# Reshaping a minibinder against CdiI

Let's begin with the surface our binder covers on CdiI, a protein from Acinetobacter. It is a stretch of β-strands and neighboring loops, where tyrosines and small nonpolar side chains lie among many aspartates and glutamates.

Here is the target: MFGENSSTDGYDELGISLDYDSKDGVIALVFYEPAQVVFKEIDLFKLSASEAYKLMASLDKDIAVDGDGLTSFKFGIGFYEPNYEEEPFLPVEAIIIFIEGYYD

And here is our starting minibinder, 86 residues long: MKRRIELNAREQKSSGRIIIEVKLITEKGKRERPIFLFVPATRPFEDVARSLVRSLRRKGATEEEIEEQLRRLREFYEEMKRRRAQ

All the structures and binding effects are model predictions, so experiments might tell a different story. In each round, we make replacements in the binder and compare the result with the baseline, the best design so far. Residues belong to the binder unless I assign them to the target.

## Round 1: Arg17Phe/Arg33Phe

Arg17Phe/Arg33Phe is predicted to be unfavorable for binding. In the baseline, Arg17 on strand 2 forms a salt bridge with target Glu33, and Arg33 on strand 3 forms another with target Asp66. Phenylalanine can make neither, but the variant cannot be placed reliably, and we cannot separate the two effects.

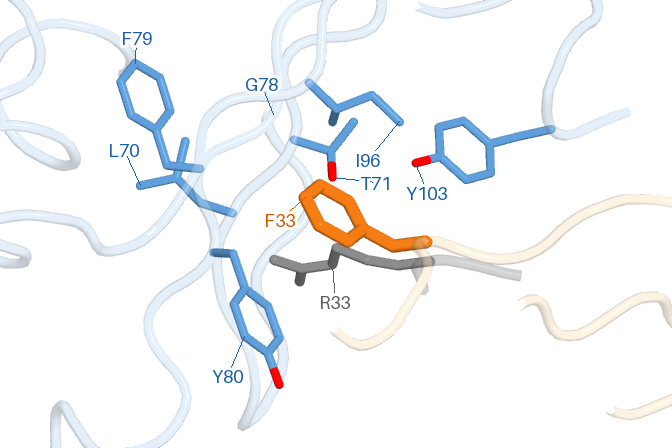
Arg33Phe near target Leu70, Phe79 and Tyr80, with the old side chain in gray, the new one in orange and target residues in blue. Each close-up shows one of several predicted models, with close polar atoms joined by dashes; only those that persist from model to model count as bonds in the text.

## Round 2: Gln12Ile

Gln12Ile is classed as roughly neutral for predicted affinity. On strand 1, Gln12 hydrogen-bonds to the backbone of target Asp12 and Glu33. Isoleucine gives up those bonds while still resting against target Asp12, so they appear dispensable in this setting. We keep the starting design.

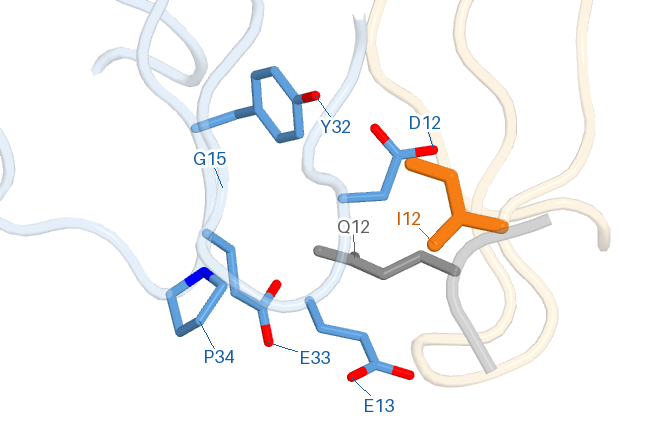
Gln12Ile beside target Asp12, Glu13 and Glu33.

## Round 3: Lys13Tyr/Arg33Leu

Against the baseline, Lys13Tyr/Arg33Leu likely wins on predicted binding. Loop position 13 keeps its backbone hydrogen bond to target Glu13. Position 33 trades its salt bridge for packing against target Thr71 and Tyr103, while Arg31 and Pro34 gain contacts with target tyrosines. Better packing along strand 3 may be the reason, though neither replacement is tested alone. We carry both forward.

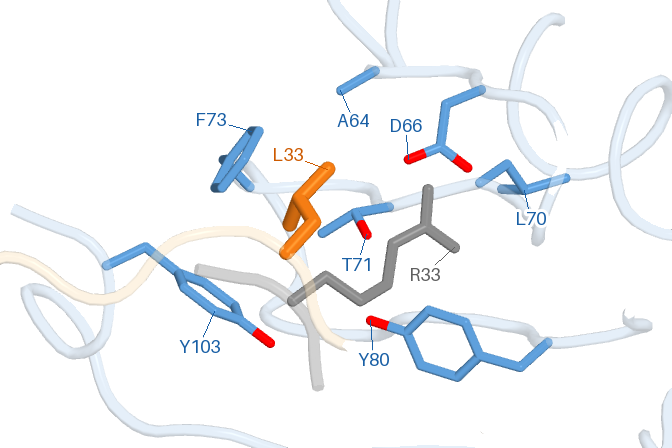
Arg33Leu among target Asp66, Thr71 and Tyr103.

## Round 4: Ser55Lys

Ser55Lys probably impairs binding, the model says. On helix 1, serine's hydrogen bond to target Asp68 becomes a salt bridge, and lysine also reaches the backbone of target Pro82. Elsewhere, however, Arg31 loses its hydrogen bond to the backbone of target Tyr102. Such distant losses may outweigh the local gain.

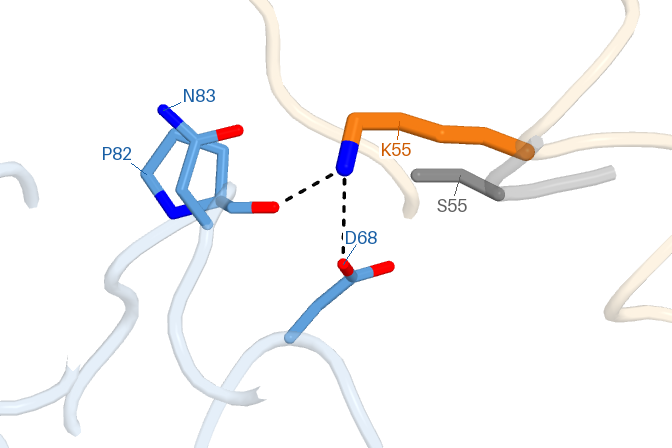
Ser55Lys with target Asp68, Pro82 and Asn83.

## Round 5: Glu32His

Glu32His makes predicted binding weaker. Both versions of this strand 3 residue only graze target Tyr103, so local contacts explain little. Farther away, Arg10 loses a hydrogen bond to target Ser17, and Arg31 loses one to target Tyr102.

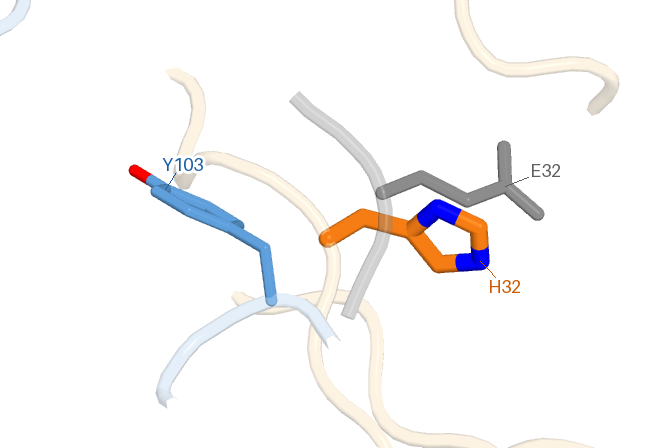
Glu32His next to target Tyr103.

## Round 6: Ile19Met/Gly29Phe

Ile19Met/Gly29Phe is strongly unfavorable for modelled binding. Ile19 on strand 2 lies against target Asp12 and Tyr32, while Gly29 on strand 3 brushes the target's N-terminus. The variant has no trustworthy placement. Flexible methionine might pack less well, or phenylalanine might not fit where glycine does.

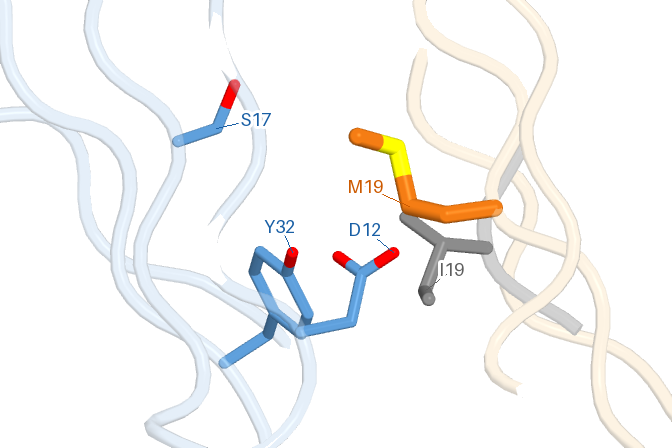
Ile19Met near target Asp12, Ser17 and Tyr32.

## Round 7: Leu33His/Val39Pro

The prediction puts Leu33His/Val39Pro in the affinity-reducing class. Histidine keeps the contact with target Tyr103 and hydrogen-bonds to target Thr71. Position 39 has no lasting contact either way, but proline could distort strand 3, and neighboring Phe38 does lose touch with target Glu33. Either replacement could be responsible.

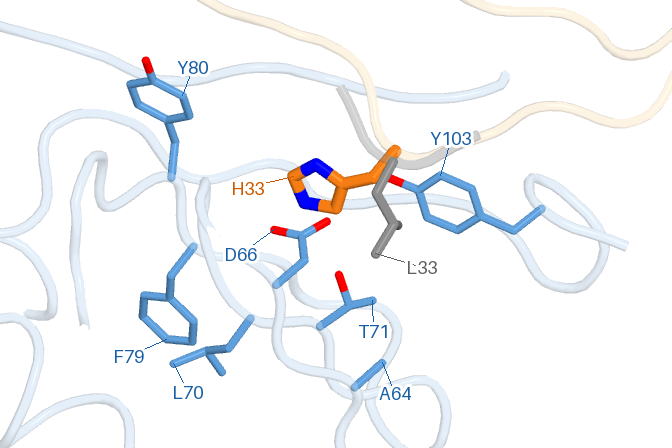
Leu33His among target Thr71, Tyr80 and Tyr103.

## Round 8: Ile19Glu/Arg58Glu

Against the baseline, Ile19Glu/Arg58Glu likely loses heavily on computed binding. Ile19 supplies packing beside target Asp12, and Arg58 on helix 1 pairs with target Asp68. We are putting a negative charge near each carboxylate, so repulsion is plausible, although the model finds no dependable arrangement to inspect.

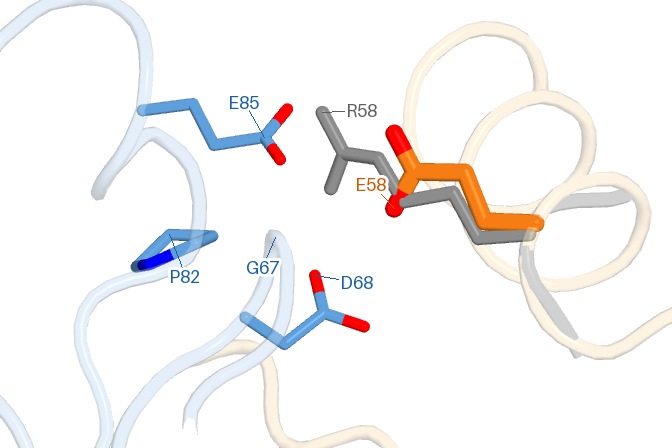
Arg58Glu, with the variant laid onto the earlier pose, near target Gly67, Asp68 and Pro82.

## Round 9: Ser14Gly/Ile19Pro

Ser14Gly/Ile19Pro probably impairs binding in the model. Loop residue Ser14 hydrogen-bonds to target Glu13, and Ile19 touches target Asp12 and Tyr32. Neither new residue holds a contact, and the binder shifts. Proline also lacks the backbone NH used in strand pairing, which may add to the cost.

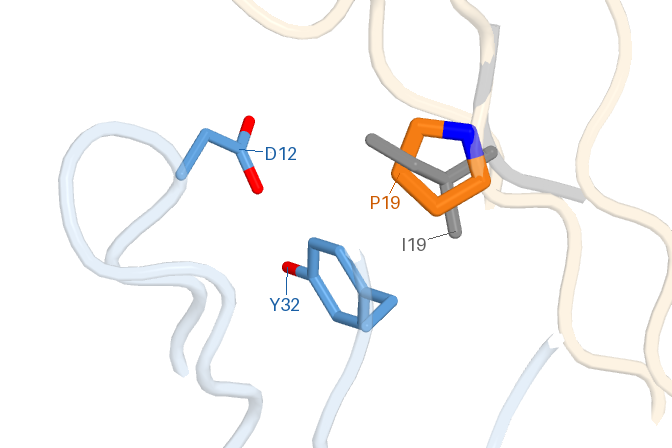
Ile19Pro beside target Asp12 and Tyr32.

## Round 10: Arg10Lys

Arg10Lys is expected to make binding weaker. Lysine preserves this strand 1 position's packing and salt bridge with target Asp12, but drops the hydrogen bond to target Ser17. Charge alone seems insufficient here, perhaps because arginine's broad guanidinium group can serve several partners at once.

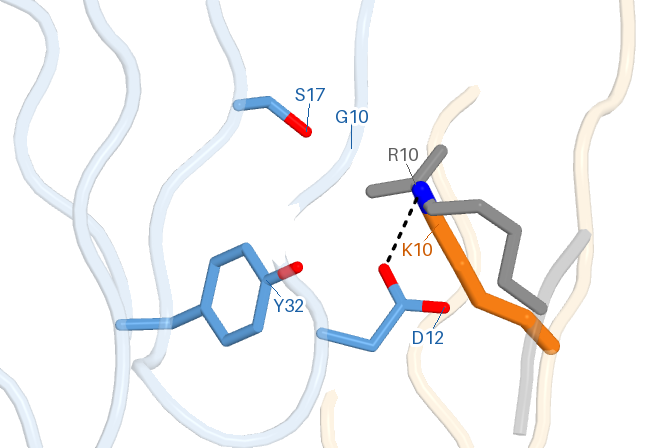
Arg10Lys with target Asp12, Ser17 and Tyr32.

## Round 11: Pro34Val

Pro34Val is favorable for predicted binding. Proline sits against target Tyr80 and Tyr103, whereas valine only skims the former. The gains come elsewhere: Glu21 bonds to target Ser17, Lys30 bonds to the backbone of target Gly101, and Glu32 settles against target Tyr103. Valine suits β-strands and may let strand 3 lie more comfortably. This becomes our baseline.

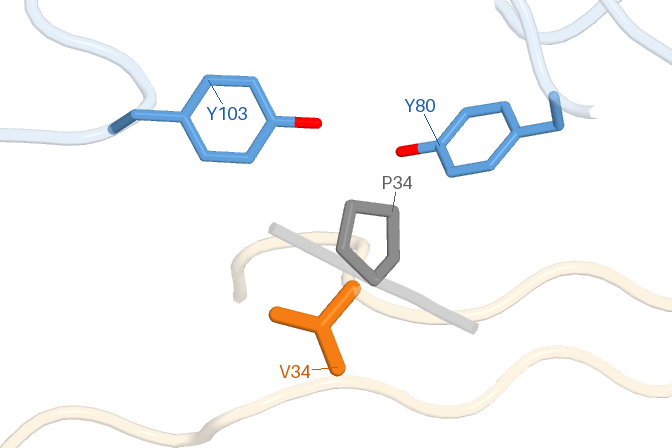
Pro34Val near target Tyr80 and Tyr103.

## Round 12: Glu21Asn

Glu21Asn is classed as sharply reducing predicted affinity. Glu21 on strand 2 hydrogen-bonds to target Ser17, and the shorter, neutral asparagine may not reach. With no reliable structure for the variant, that remains a guess, and one bond hardly explains so large an effect.

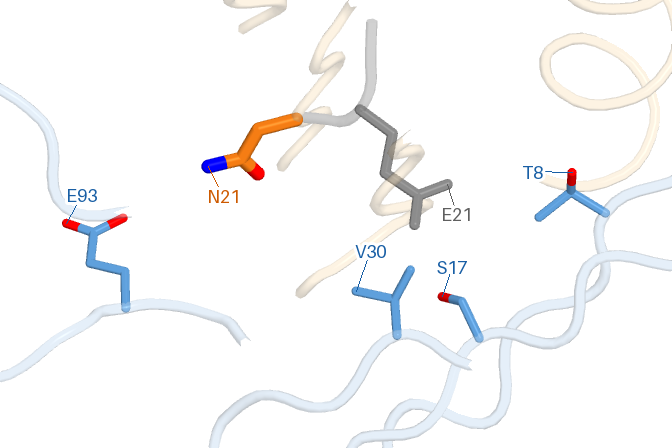
Glu21Asn among target Thr8, Ser17 and Val30.

## Round 13: Arg10Leu/Glu32His

Against the baseline, Arg10Leu/Glu32His is predicted to lose on binding by a wide margin. Leucine cannot reproduce Arg10's salt bridge to target Asp12 or its hydrogen bond to target Tyr32. Histidine replaces a glutamate that now leans on target Tyr103. The new complex is too uncertain to read, and both changes may contribute.

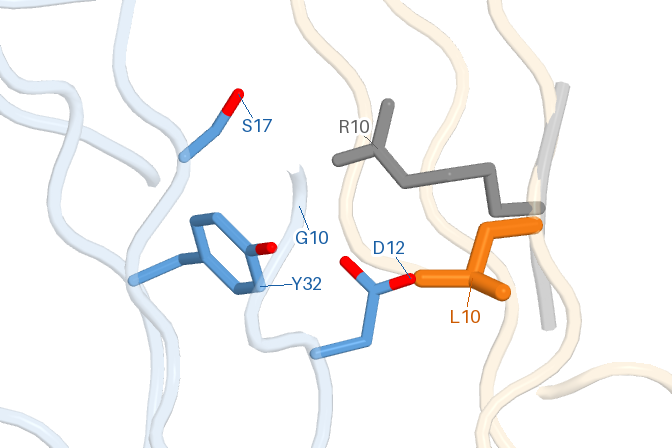
Arg10Leu, with the variant laid onto the earlier pose, near target Asp12, Ser17 and Tyr32.

## Round 14: Glu32His/Leu33Trp

Glu32His/Leu33Trp probably improves binding, according to the model. The binder shifts, and position 32 moves from target Tyr103 to pack and hydrogen-bond with target Asp104. Leu33, by now nestled against target Val30, Tyr80 and Ile96, gives way to a tryptophan with no persistent target contact. Meanwhile Asn8, Arg10 and Lys23 gain packing.

Remember that Glu32His alone is unfavorable on an earlier baseline. The benefit here may come from reseating the binder, and we cannot assign it to either residue. We keep both.

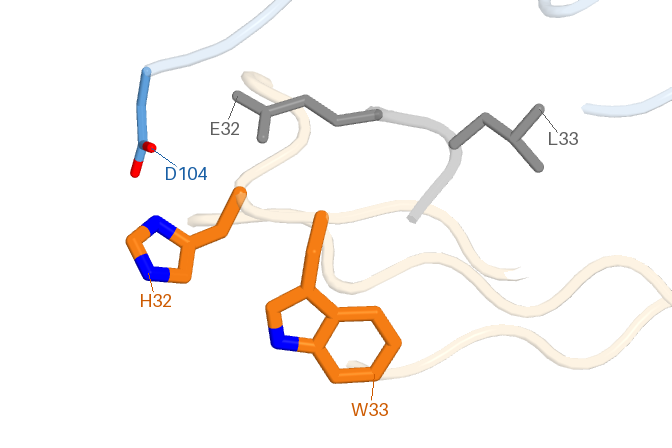
Glu32His/Leu33Trp with target Asp104, the old binder laid onto the new pose.

## Round 15: Gln12Leu/Val34Phe

Gln12Leu/Val34Phe makes computed binding much weaker. Leucine forfeits glutamine's two hydrogen bonds to the target backbone, and position 34 switches from target Tyr102 to target Val30. Since isoleucine is tolerated at position 12 in round 2, we might suspect the bulky phenylalanine, but this pair does not isolate it.

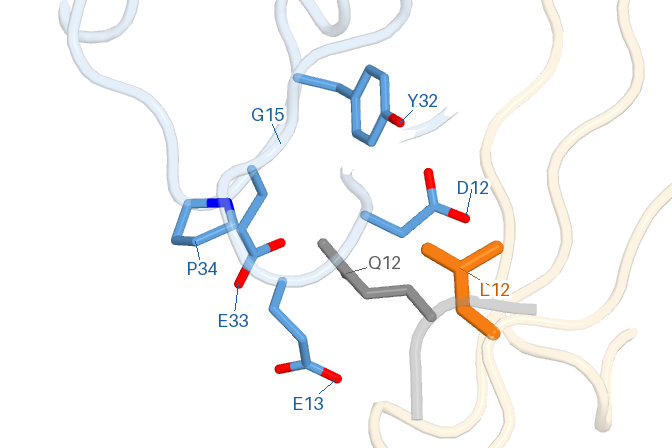
Gln12Leu beside target Asp12, Glu13 and Glu33.

## Round 16: Val34Pro

Val34Pro is predicted to be highly unfavorable for binding. Proline exchanges valine's contact with target Tyr102 for target Tyr80 and Tyr103. At the same time, target Asp104 loses its backbone pairing with Arg31 and its contact with Thr26. As in round 11, strand geometry seems to matter more than this side chain's own packing.

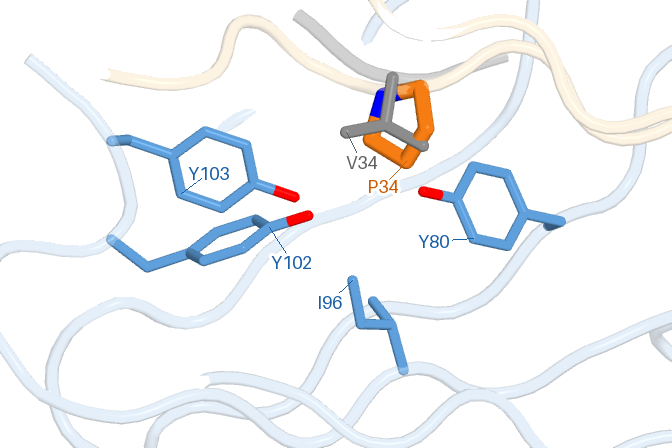
Val34Pro among target Tyr80, Tyr102 and Tyr103.

## Round 17: Lys23Glu/Arg72Lys

The model classes Lys23Glu/Arg72Lys as strongly affinity-reducing. Lys23 on strand 2 forms a salt bridge with target Asp19 and hydrogen bonds with target Ser7 and Thr8. Glutamate keeps none of these, and the binder moves. Position 72 on helix 2 has no stable target contact in either form, making the charge reversal the likelier cause, though it is untested alone.

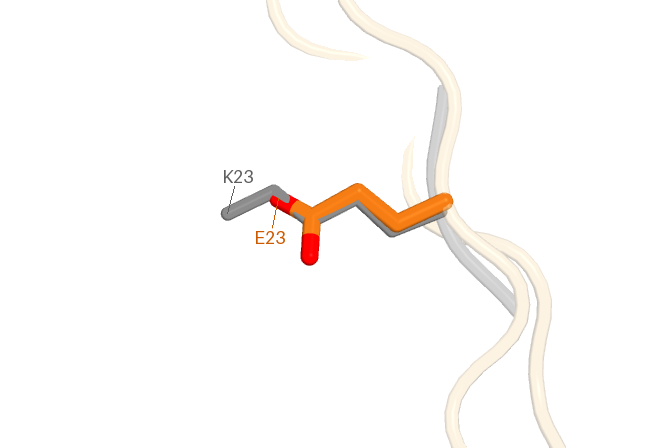
Lys23Glu, the old binder laid onto the new pose, with no target residue close enough to draw.

## Round 18: Ile25Met/Phe76Trp

Against the baseline, Ile25Met/Phe76Trp likely loses a great deal of predicted binding. On strand 2, position 25 gives up only a glancing touch on target Ser7, and position 76 on helix 2 holds no target contact before or after. Those contacts don't explain the result. Altered packing within the binder might, since Lys30 and His32 both lose hydrogen bonds to the target's C-terminal tail.

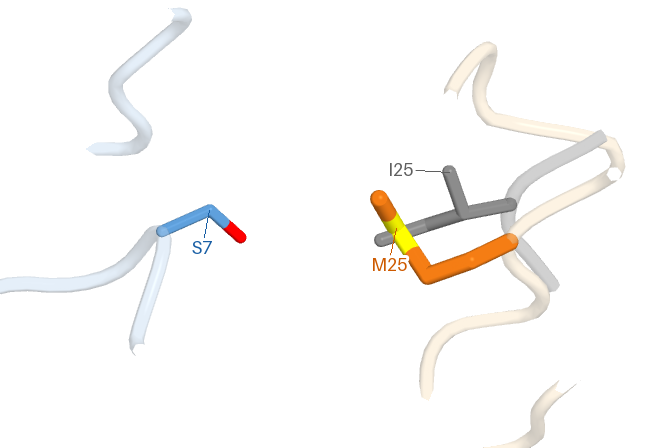
Ile25Met near target Ser7.

## Lys13Tyr/Glu32His/Arg33Trp/Pro34Val: the assembled design

Our best design is the one from round 14. It carries these four replacements, has a confidently modelled interface, and is predicted to bind far better than the start.

Here is its sequence: MKRRIELNAREQYSSGRIIIEVKLITEKGKRHWVIFLFVPATRPFEDVARSLVRSLRRKGATEEEIEEQLRRLREFYEEMKRRRAQ

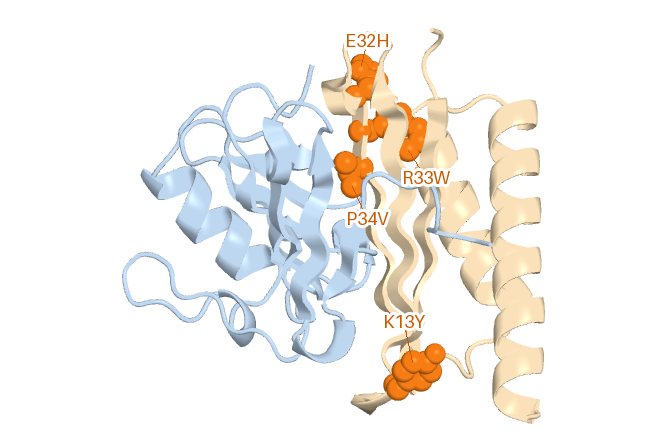
The final complex, with the target in pale blue, the binder in pale orange and side chains that differ from the start as orange spheres.

So what does this target want? The predictions favor positive side chains facing its carboxylates: Arg10 at target Asp12, where lysine falls short, Lys23 at target Asp19, and Arg58 at target Asp68. Arg31, Arg54 and Lys59 add salt bridges, though we never vary them. One acidic residue is favored too, with Glu21, facing target Ser17, well ahead of asparagine.

For packing, the best design uses Ile19 against target Tyr32, alongside the untested rings of Phe36 and Phe38. On strand 3, the predictions favor valine over proline at position 34, and His32 together with Trp33, in a pose where Lys30, Arg31 and His32 hold the target's tail.

They argue against proline in these strands and against glutamate facing the target's aspartates. They also favor keeping the whole interface seated, because a new local contact can come at the price of others farther away.